Biochemist: A methionine sits on a helix in the site we are considering on the BTB domain of human KCTD7, and a nanobody is designed to cover it.

The target sequence is EVVPLNIGGAHFTTRLSTLRCYEDTMLAAMFSGRHYIPTDSEGRYFIDRDGTHFGDVLNFLRSGDLPPRERVRAVYKEAQYYAIGPLLEQLENMQPLKG

The starting nanobody is EVQLLESGGGEVQPGGSLRLSCAASGFTFDESFMSWYRQAPGKQREWVSTITYGGTTYYAESVKGRFTISRDNAKNTLYLQMSSLRAEDTAVYYCAKLSLERTPGSGRDSLEDYWGQGTLVTVKP

Structure prediction before any mutation:
């Protein structure tokens, strides 16, 4: 259940259970077995998004870890795209997003 | 082909309400995550709201409690009910399809994002 990923040219490897740990997210839907995900020439599942901060998204899914302040806005943009509600909530309570 | 057509924009007084609609075709609407984005003049496009195919809704902090996203899968239509409108809500609002294509071999990536042409909402001072 190891999933090789290519997020806009950034490569990641994680468990399927990590990608699906929250059921009502875009990532859980992508890897539900009900959708086609194209692969790159090396067989990695390809998502055409900026992968620079995808590692922070994965770390949240793995253990609840949050990014440092300087990456909060960038990770928030990806959390919006992937519809990761728990991550959105946590980031909204962090600077610079918290009013 | 994927088509998204927004409507319902217009001019409204502060505190007023509008309902935006997005007619969708060319994909399996009820298996798609749908979103609203907006872009004010001179600003970056910003996320407003998402509804999942399971019916769960998420909102940007700036619109929570004032906007309601919904979908009618029988009519392939996405809605944004906006209330308590403020001057800062003035923007072009875009319907977006940000979900997977279910049918392999269609000649399209399942992760392609599609955007409507937008509908203008103007909240008068």
């Amino acid at each position: 259940e190891v999933v090789p990923l290519n997020i806009g040219g950034a490569h990641f490897t994680t468990r399927l259970s990590t990608l699906r740990c929250y059921e009502d997210t875009m990532l859980a839907a992508m890897f539900s077995g009900r959708h086609y995900i194209p692969t790159d020439s090396e067989g990695r599942y390809f998502i055409d998004r900026d992968g620079t901060h995808f590692g922070d998204v994965l770390n949240f899914l793995r253990s609840g870890d949050l990014p440092p302040r300087e990456r909060v806005r960038a990770v928030y943009k990806e959390a919006q795209y992937y519809a990761i509600g728990p991550l959105l909530e946590q980031l909204e309570n962090m600077q610079p997003l918290k009013g | 082909e994927v088509q998204l057509l927004e409507s319902g924009g217009g001019e409204v007084q502060p505190g007023g309400s509008l309902r935006l609609s997005c007619a969708a075709s060319g994909f399996t609407f009820d298996e798609s995550f749908m979103s609203w984005y907006r872009q004010a003049p001179g600003k970056q496009r910003e996320w407003v709201s998402t509804i999942t195919y399971g019916g769960t809704t998420y909102y940007a902090e700036s619109v929570k409690g004032r906007f309601t996203i919904s979908r009618d899968n029988a009519k392939n239509t996405l809605y944004l009910q906006m209330s308590s409108l403020r001057a800062e809500d003035t923007a072009v609002y875009y319907c977006a399809k940000l979900s997977l294509e279910r049918t392999p071999g269609s000649g399209r990536d399942s992760l392609e994002d599609y955007w409507g042409q937008g509908t203008l909402v103007t909240v008068k001072p």

What holds them together?

Structural biologist: All the structures and outcomes here come from computation, not experiment. That methionine, the target's Met26, lies against the binder's Phe33 in CDR1. In CDR2, Thr52 and Thr56 hydrogen-bond to target Asp24, while CDR3 leucines cover target Met30 and Tyr81. Each design edits the incumbent, the best binder so far.

Biochemist: What is expected from Glu101 to Leu with Ser110 to Trp?

Structural biologist: Binding is likely comparable, so the incumbent stays. In CDR3, Glu101 only grazes the target, whereas leucine rests against its Ala29, Met30 and His35. Trp110 meets target Pro38 but gives up serine's hydrogen bond to the target's Tyr36 backbone. Neighbouring binder leucines also lose contacts, so gains and losses may cancel.

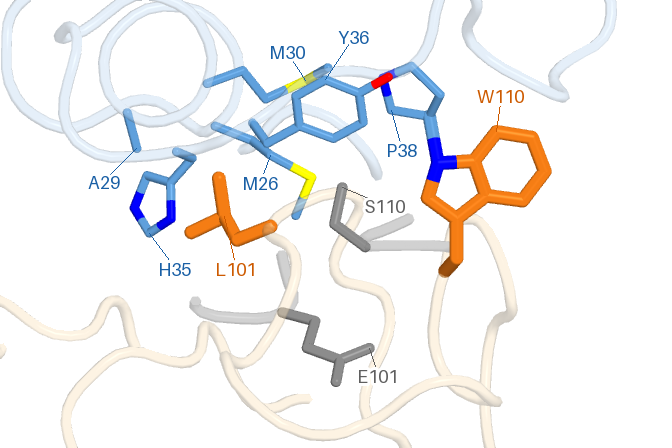
Glu101 to Leu and Ser110 to Trp near target Ala29, Met30, His35 and Pro38, with old side chains gray, new ones orange and target residues blue. Throughout, dashed lines are the polar contacts of just the one model drawn; the text goes by what most predictions agree on, which may be fewer bonds.

Biochemist: Would Gly54 to Leu with Ser106 to Gly compromise the hold?

Structural biologist: Unlikely; the predicted hold stays about the same, and neither edit is kept. In CDR2, Leu54 leans on target Asp24, which glycine hardly reaches, while position 106 in CDR3 makes no lasting contact either way. The binder shifts, trading some packing for backbone hydrogen bonds without apparent benefit.

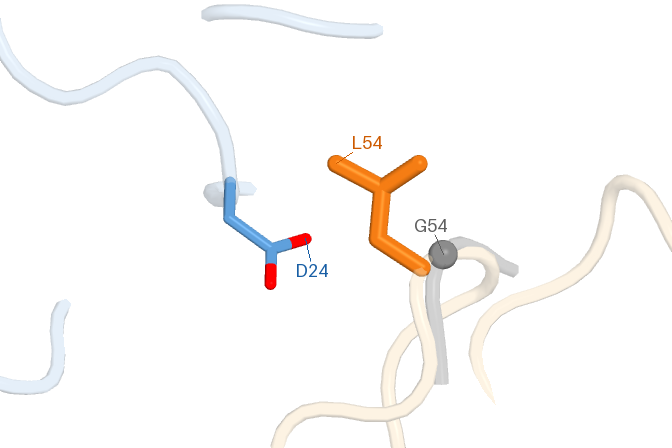
Gly54 to Leu beside target Asp24.

Biochemist: Would Phe33 to Tyr with Arg108 to His be preferred?

Structural biologist: No, the incumbent is predicted to bind better. Tyr33 keeps most of phenylalanine's packing and hydrogen-bonds to the target's Thr25 backbone, and position 108 in CDR3 gains a backbone hydrogen bond to target Tyr36. However, binder residues 33 and 52 both lose their contact with target Asp24, which may outweigh the new bonds.

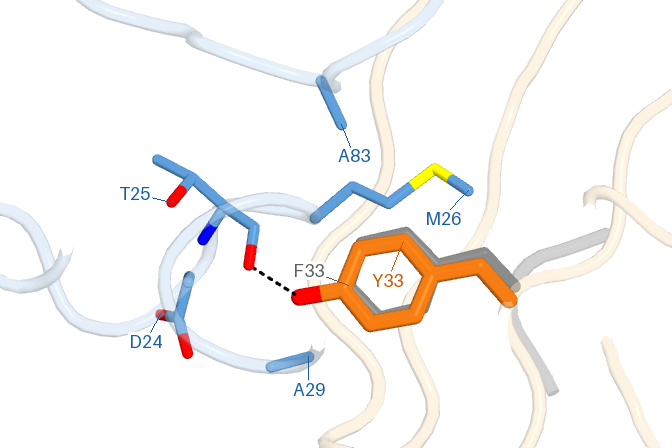
Phe33 to Tyr among target Asp24, Thr25, Met26, Ala29 and Ala83.

Biochemist: Is complex formation favoured or disfavoured by Glu31 to Lys, Gly55 to Asp and Glu101 to Ser?

Structural biologist: Strongly disfavoured in the prediction, with no reliable placement of the binder. Beforehand, Glu31 in CDR1 and Glu101 merely brush target His35, and Gly55 in CDR2 has no stable contact, so the contacts don't explain a loss this large.

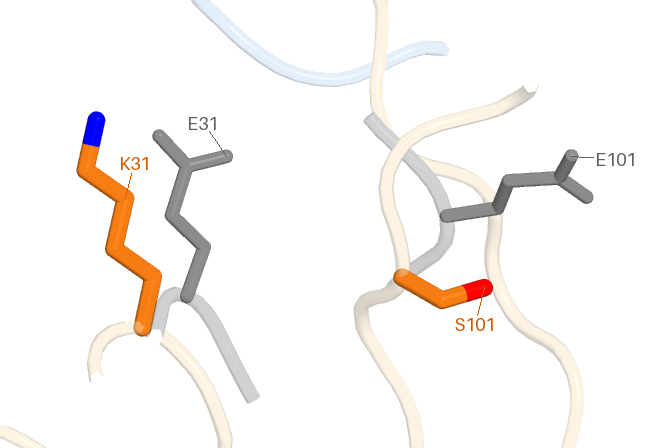
Glu31 to Lys and Glu101 to Ser, with no target residue close enough to draw.

Biochemist: How does Phe33 to Tyr with Asp113 to Gly alter recognition?

Structural biologist: Predicted recognition worsens greatly, and the binding position becomes uncertain. Asp113 in CDR3 normally touches and hydrogen-bonds to target Tyr81, and glycine has no side chain to do that. Its removal may compound a disturbance around target Met26, but the edits can't be separated.

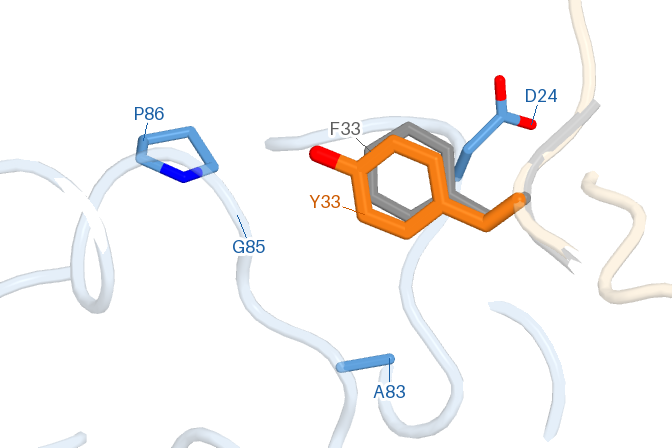
Phe33 to Tyr with target Asp24, Ala83, Gly85 and Pro86.

Biochemist: Which way does affinity move with Glu31 to Tyr and Phe33 to Tyr?

Structural biologist: Sharply downward, by prediction, again without a trustworthy arrangement. Glu31 is peripheral, whereas Phe33 nestles against target Met26, Ala29 and Ala83. That largely nonpolar patch may accommodate a hydroxyl poorly, though the extra ring at position 31 could also contribute.

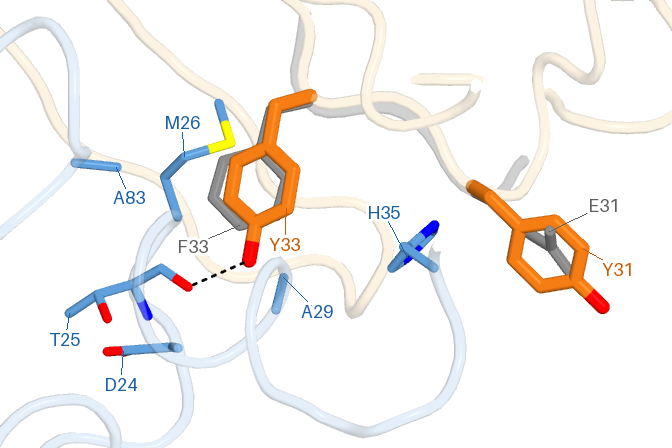
Glu31 to Tyr and Phe33 to Tyr with target Met26, Ala29, His35 and Ala83.

Biochemist: What is expected from Gly54 to Leu with Arg102 to Gln?

Structural biologist: Predicted binding improves, and this becomes the incumbent. Arg102 in CDR3 puts a positive charge near target Arg34; neutral glutamine instead settles against target Tyr36 and Pro38. Leu54 again touches target Asp24. Since that leucine brings no gain in its earlier pairing, relief of repulsion is a plausible explanation, though glutamine isn't tested alone.

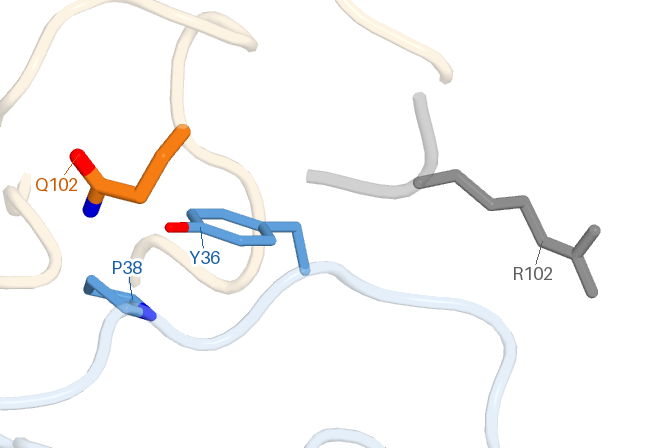
Arg102 to Gln beside target Tyr36 and Pro38.

Biochemist: Would Tyr53 to Glu, Ser99 to Gly and Arg108 to Tyr compromise the hold?

Structural biologist: Unlikely; it is expected to tighten, and all three edits carry forward. In CDR2, Tyr53 only skims the surface, whereas glutamate forms a salt bridge with target Arg34. In CDR3, Gly99 replaces a glancing contact with a backbone hydrogen bond to target Tyr81, perhaps because glycine lets the loop adjust. Position 108 remains disengaged. Either new interaction could account for the gain.

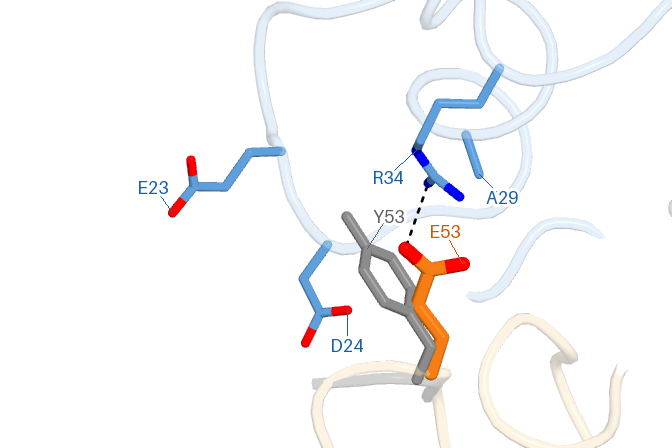
Tyr53 to Glu with target Glu23, Asp24, Ala29 and Arg34.

Biochemist: Would Glu101 to Ser with Glu112 to Leu be preferred?

Structural biologist: Yes, it is predicted to bind better and takes over as incumbent. Neither CDR3 position holds the target steadily, before or after. Binder Leu100 gains contact with target Met26, so the effect may be indirect, through loop shape or reduced negative charge.

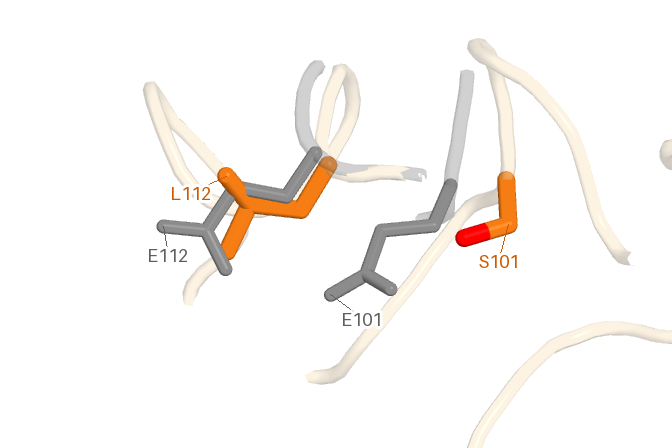
Glu101 to Ser and Glu112 to Leu, with no target residue near enough to show.

Biochemist: Do Phe33 to Tyr and Glu53 to Tyr favour or disfavour the complex?

Structural biologist: They disfavour it in the prediction, so both are dropped. Tyr33 again hydrogen-bonds to the target's Thr25 backbone, while Tyr53 offers target Arg34 a hydrogen bond in place of the salt bridge. Binder Glu31 picks up that charge pairing, which casts suspicion on Tyr33 without isolating it.

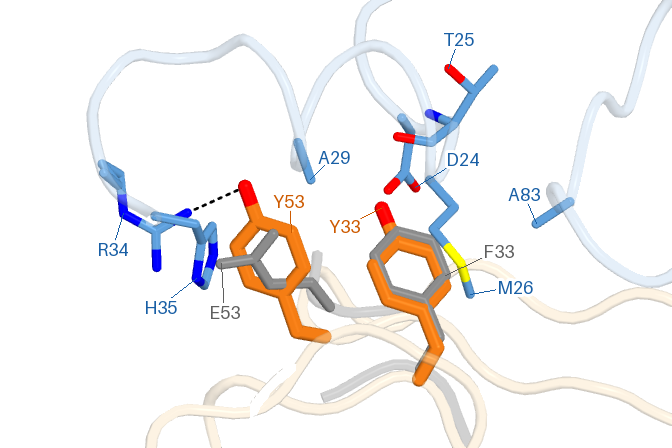
Phe33 to Tyr and Glu53 to Tyr with target Thr25, Met26, Ala29 and Arg34.

Biochemist: How does recognition respond to Leu54 to Gly with Gln102 to Arg?

Structural biologist: Modelled recognition is essentially unchanged, and the incumbent stays. Gly54 swaps packing against target Asp24 for a backbone hydrogen bond. Arg102 bonds to the target's His35 and Arg34 backbone, just as glutamine now does. Undoing this once helpful pair has no evident cost, suggesting that its value depends on the surrounding loops.

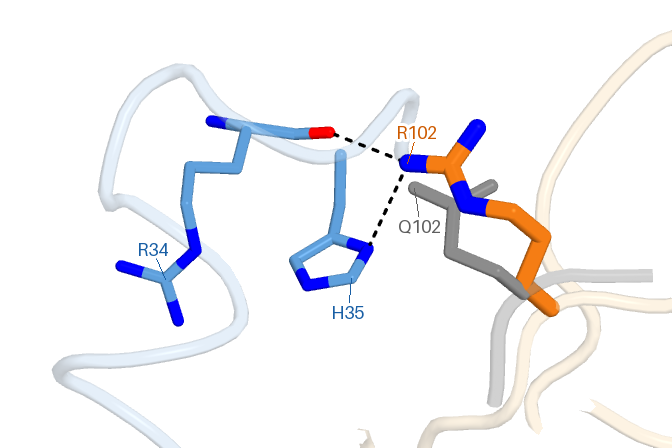
Gln102 to Arg beside target Arg34 and His35.

Biochemist: In which direction do Leu54 to Arg and Asp109 to Thr shift affinity?

Structural biologist: Slightly upward, as computed, and both are kept. Arg54 preserves the packing against target Asp24 and adds a salt bridge to target Glu23, so a long, positive side chain seems to suit this acidic edge. In CDR3, Asp109 has no steady partner, whereas threonine lies against target Tyr36 and hydrogen-bonds to its backbone. Binder Leu100 and Leu111 lose some packing, perhaps limiting the gain.

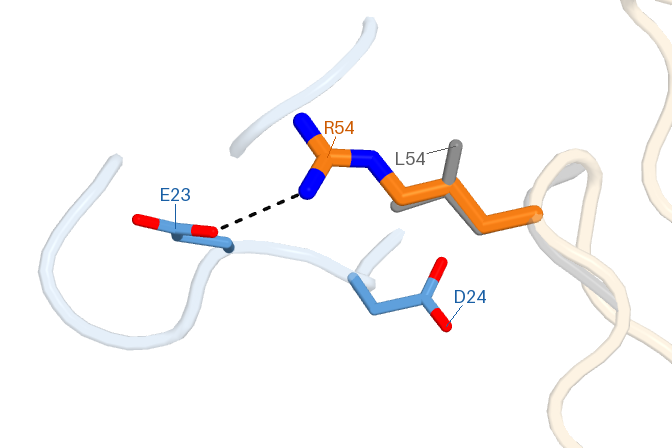
Leu54 to Arg beside target Glu23 and Asp24.

Biochemist: What is expected from Glu53 to Phe, Arg54 to Gly and Gln102 to Arg?

Structural biologist: Comparable predicted binding, leaving the incumbent in place. The CDR2 salt bridges disappear, Phe53 makes little contact, and Arg102 sits near the like charge of target Arg34 while bonding to its backbone. However, binder Glu31 now pairs with that target arginine, and the Gly54 backbone bonds to target Asp24. These replacements may compensate.

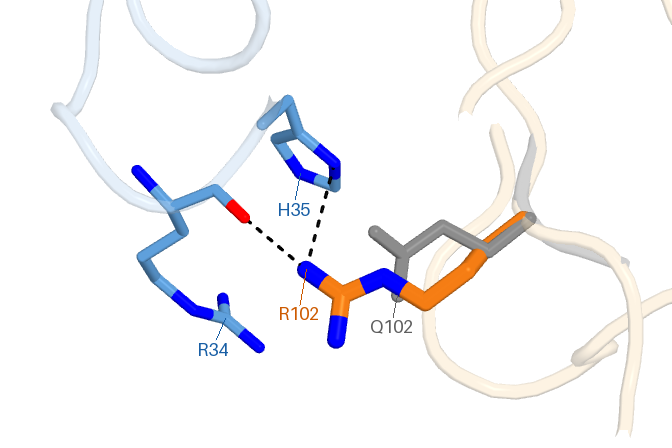
Gln102 to Arg with target Arg34 and His35.

Biochemist: Would Phe33 to Met with Thr52 to Asn compromise the hold?

Structural biologist: Yes, the predicted hold is far weaker, and neither is kept. Methionine still reaches target Thr25, Met26 and Ala83 but misses Ala29. Asn52 scarcely meets target Asp24, losing threonine's hydrogen bond and packing. A flexible chain may replace a flat ring poorly, and asparagine may lack threonine's geometry; either could be responsible.

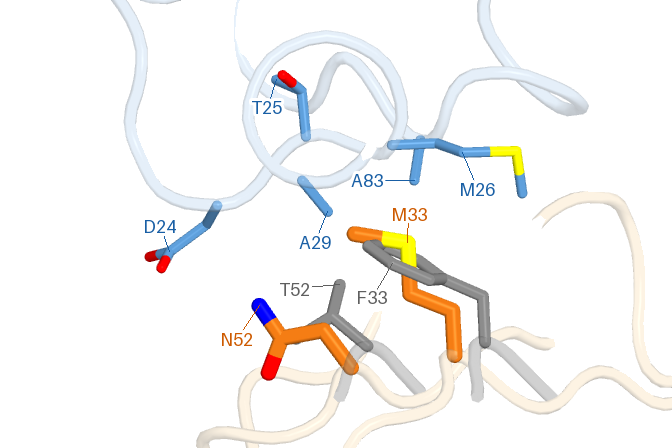
Phe33 to Met and Thr52 to Asn with target Asp24, Thr25, Met26, Ala29 and Ala83.

Biochemist: Which design is best overall?

Structural biologist: The one carrying Tyr53 to Glu, Gly54 to Arg, Ser99 to Gly, Glu101 to Ser, Arg102 to Gln, Arg108 to Tyr, Asp109 to Thr and Glu112 to Leu. It is predicted to bind far better than the start, with a confidently modelled interface.

Its sequence is EVQLLESGGGEVQPGGSLRLSCAASGFTFDESFMSWYRQAPGKQREWVSTITERGTTYYAESVKGRFTISRDNAKNTLYLQMSSLRAEDTAVYYCAKLGLSQTPGSGYTSLLDYWGQGTLVTVKP

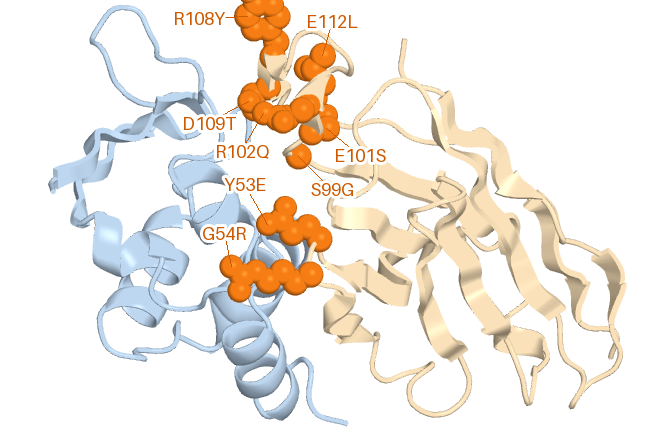
The whole final complex, with the target pale blue, the binder pale orange and side chains that differ from the start as orange spheres.

Biochemist: So what does this target want from a binder?

Structural biologist: The predictions favour a nonpolar centre, with binder Phe33 on the target's Met26 patch and Leu98, Leu100 and Leu111 over target Tyr81 and Met30. Binder Trp47 and Tyr58 extend the packing to target Leu88. Around these sit short polar side chains: Thr52 and Thr56 for target Asp24, Thr109 for target Tyr36, and Asp113, joined by the Gly99 backbone, for target Tyr81.

At the rim they favour complementary charges, with binder Glu53 facing target Arg34 and binder Arg54 facing target Glu23, alongside neutral Gln102, although other combinations do about as well. They give no support to adding bulk merely for more contact. Above all, they argue against replacing binder Phe33 or removing the hydrogen bonds of Thr52 and Asp113: every design that does so fares worse, though none of those edits appears alone.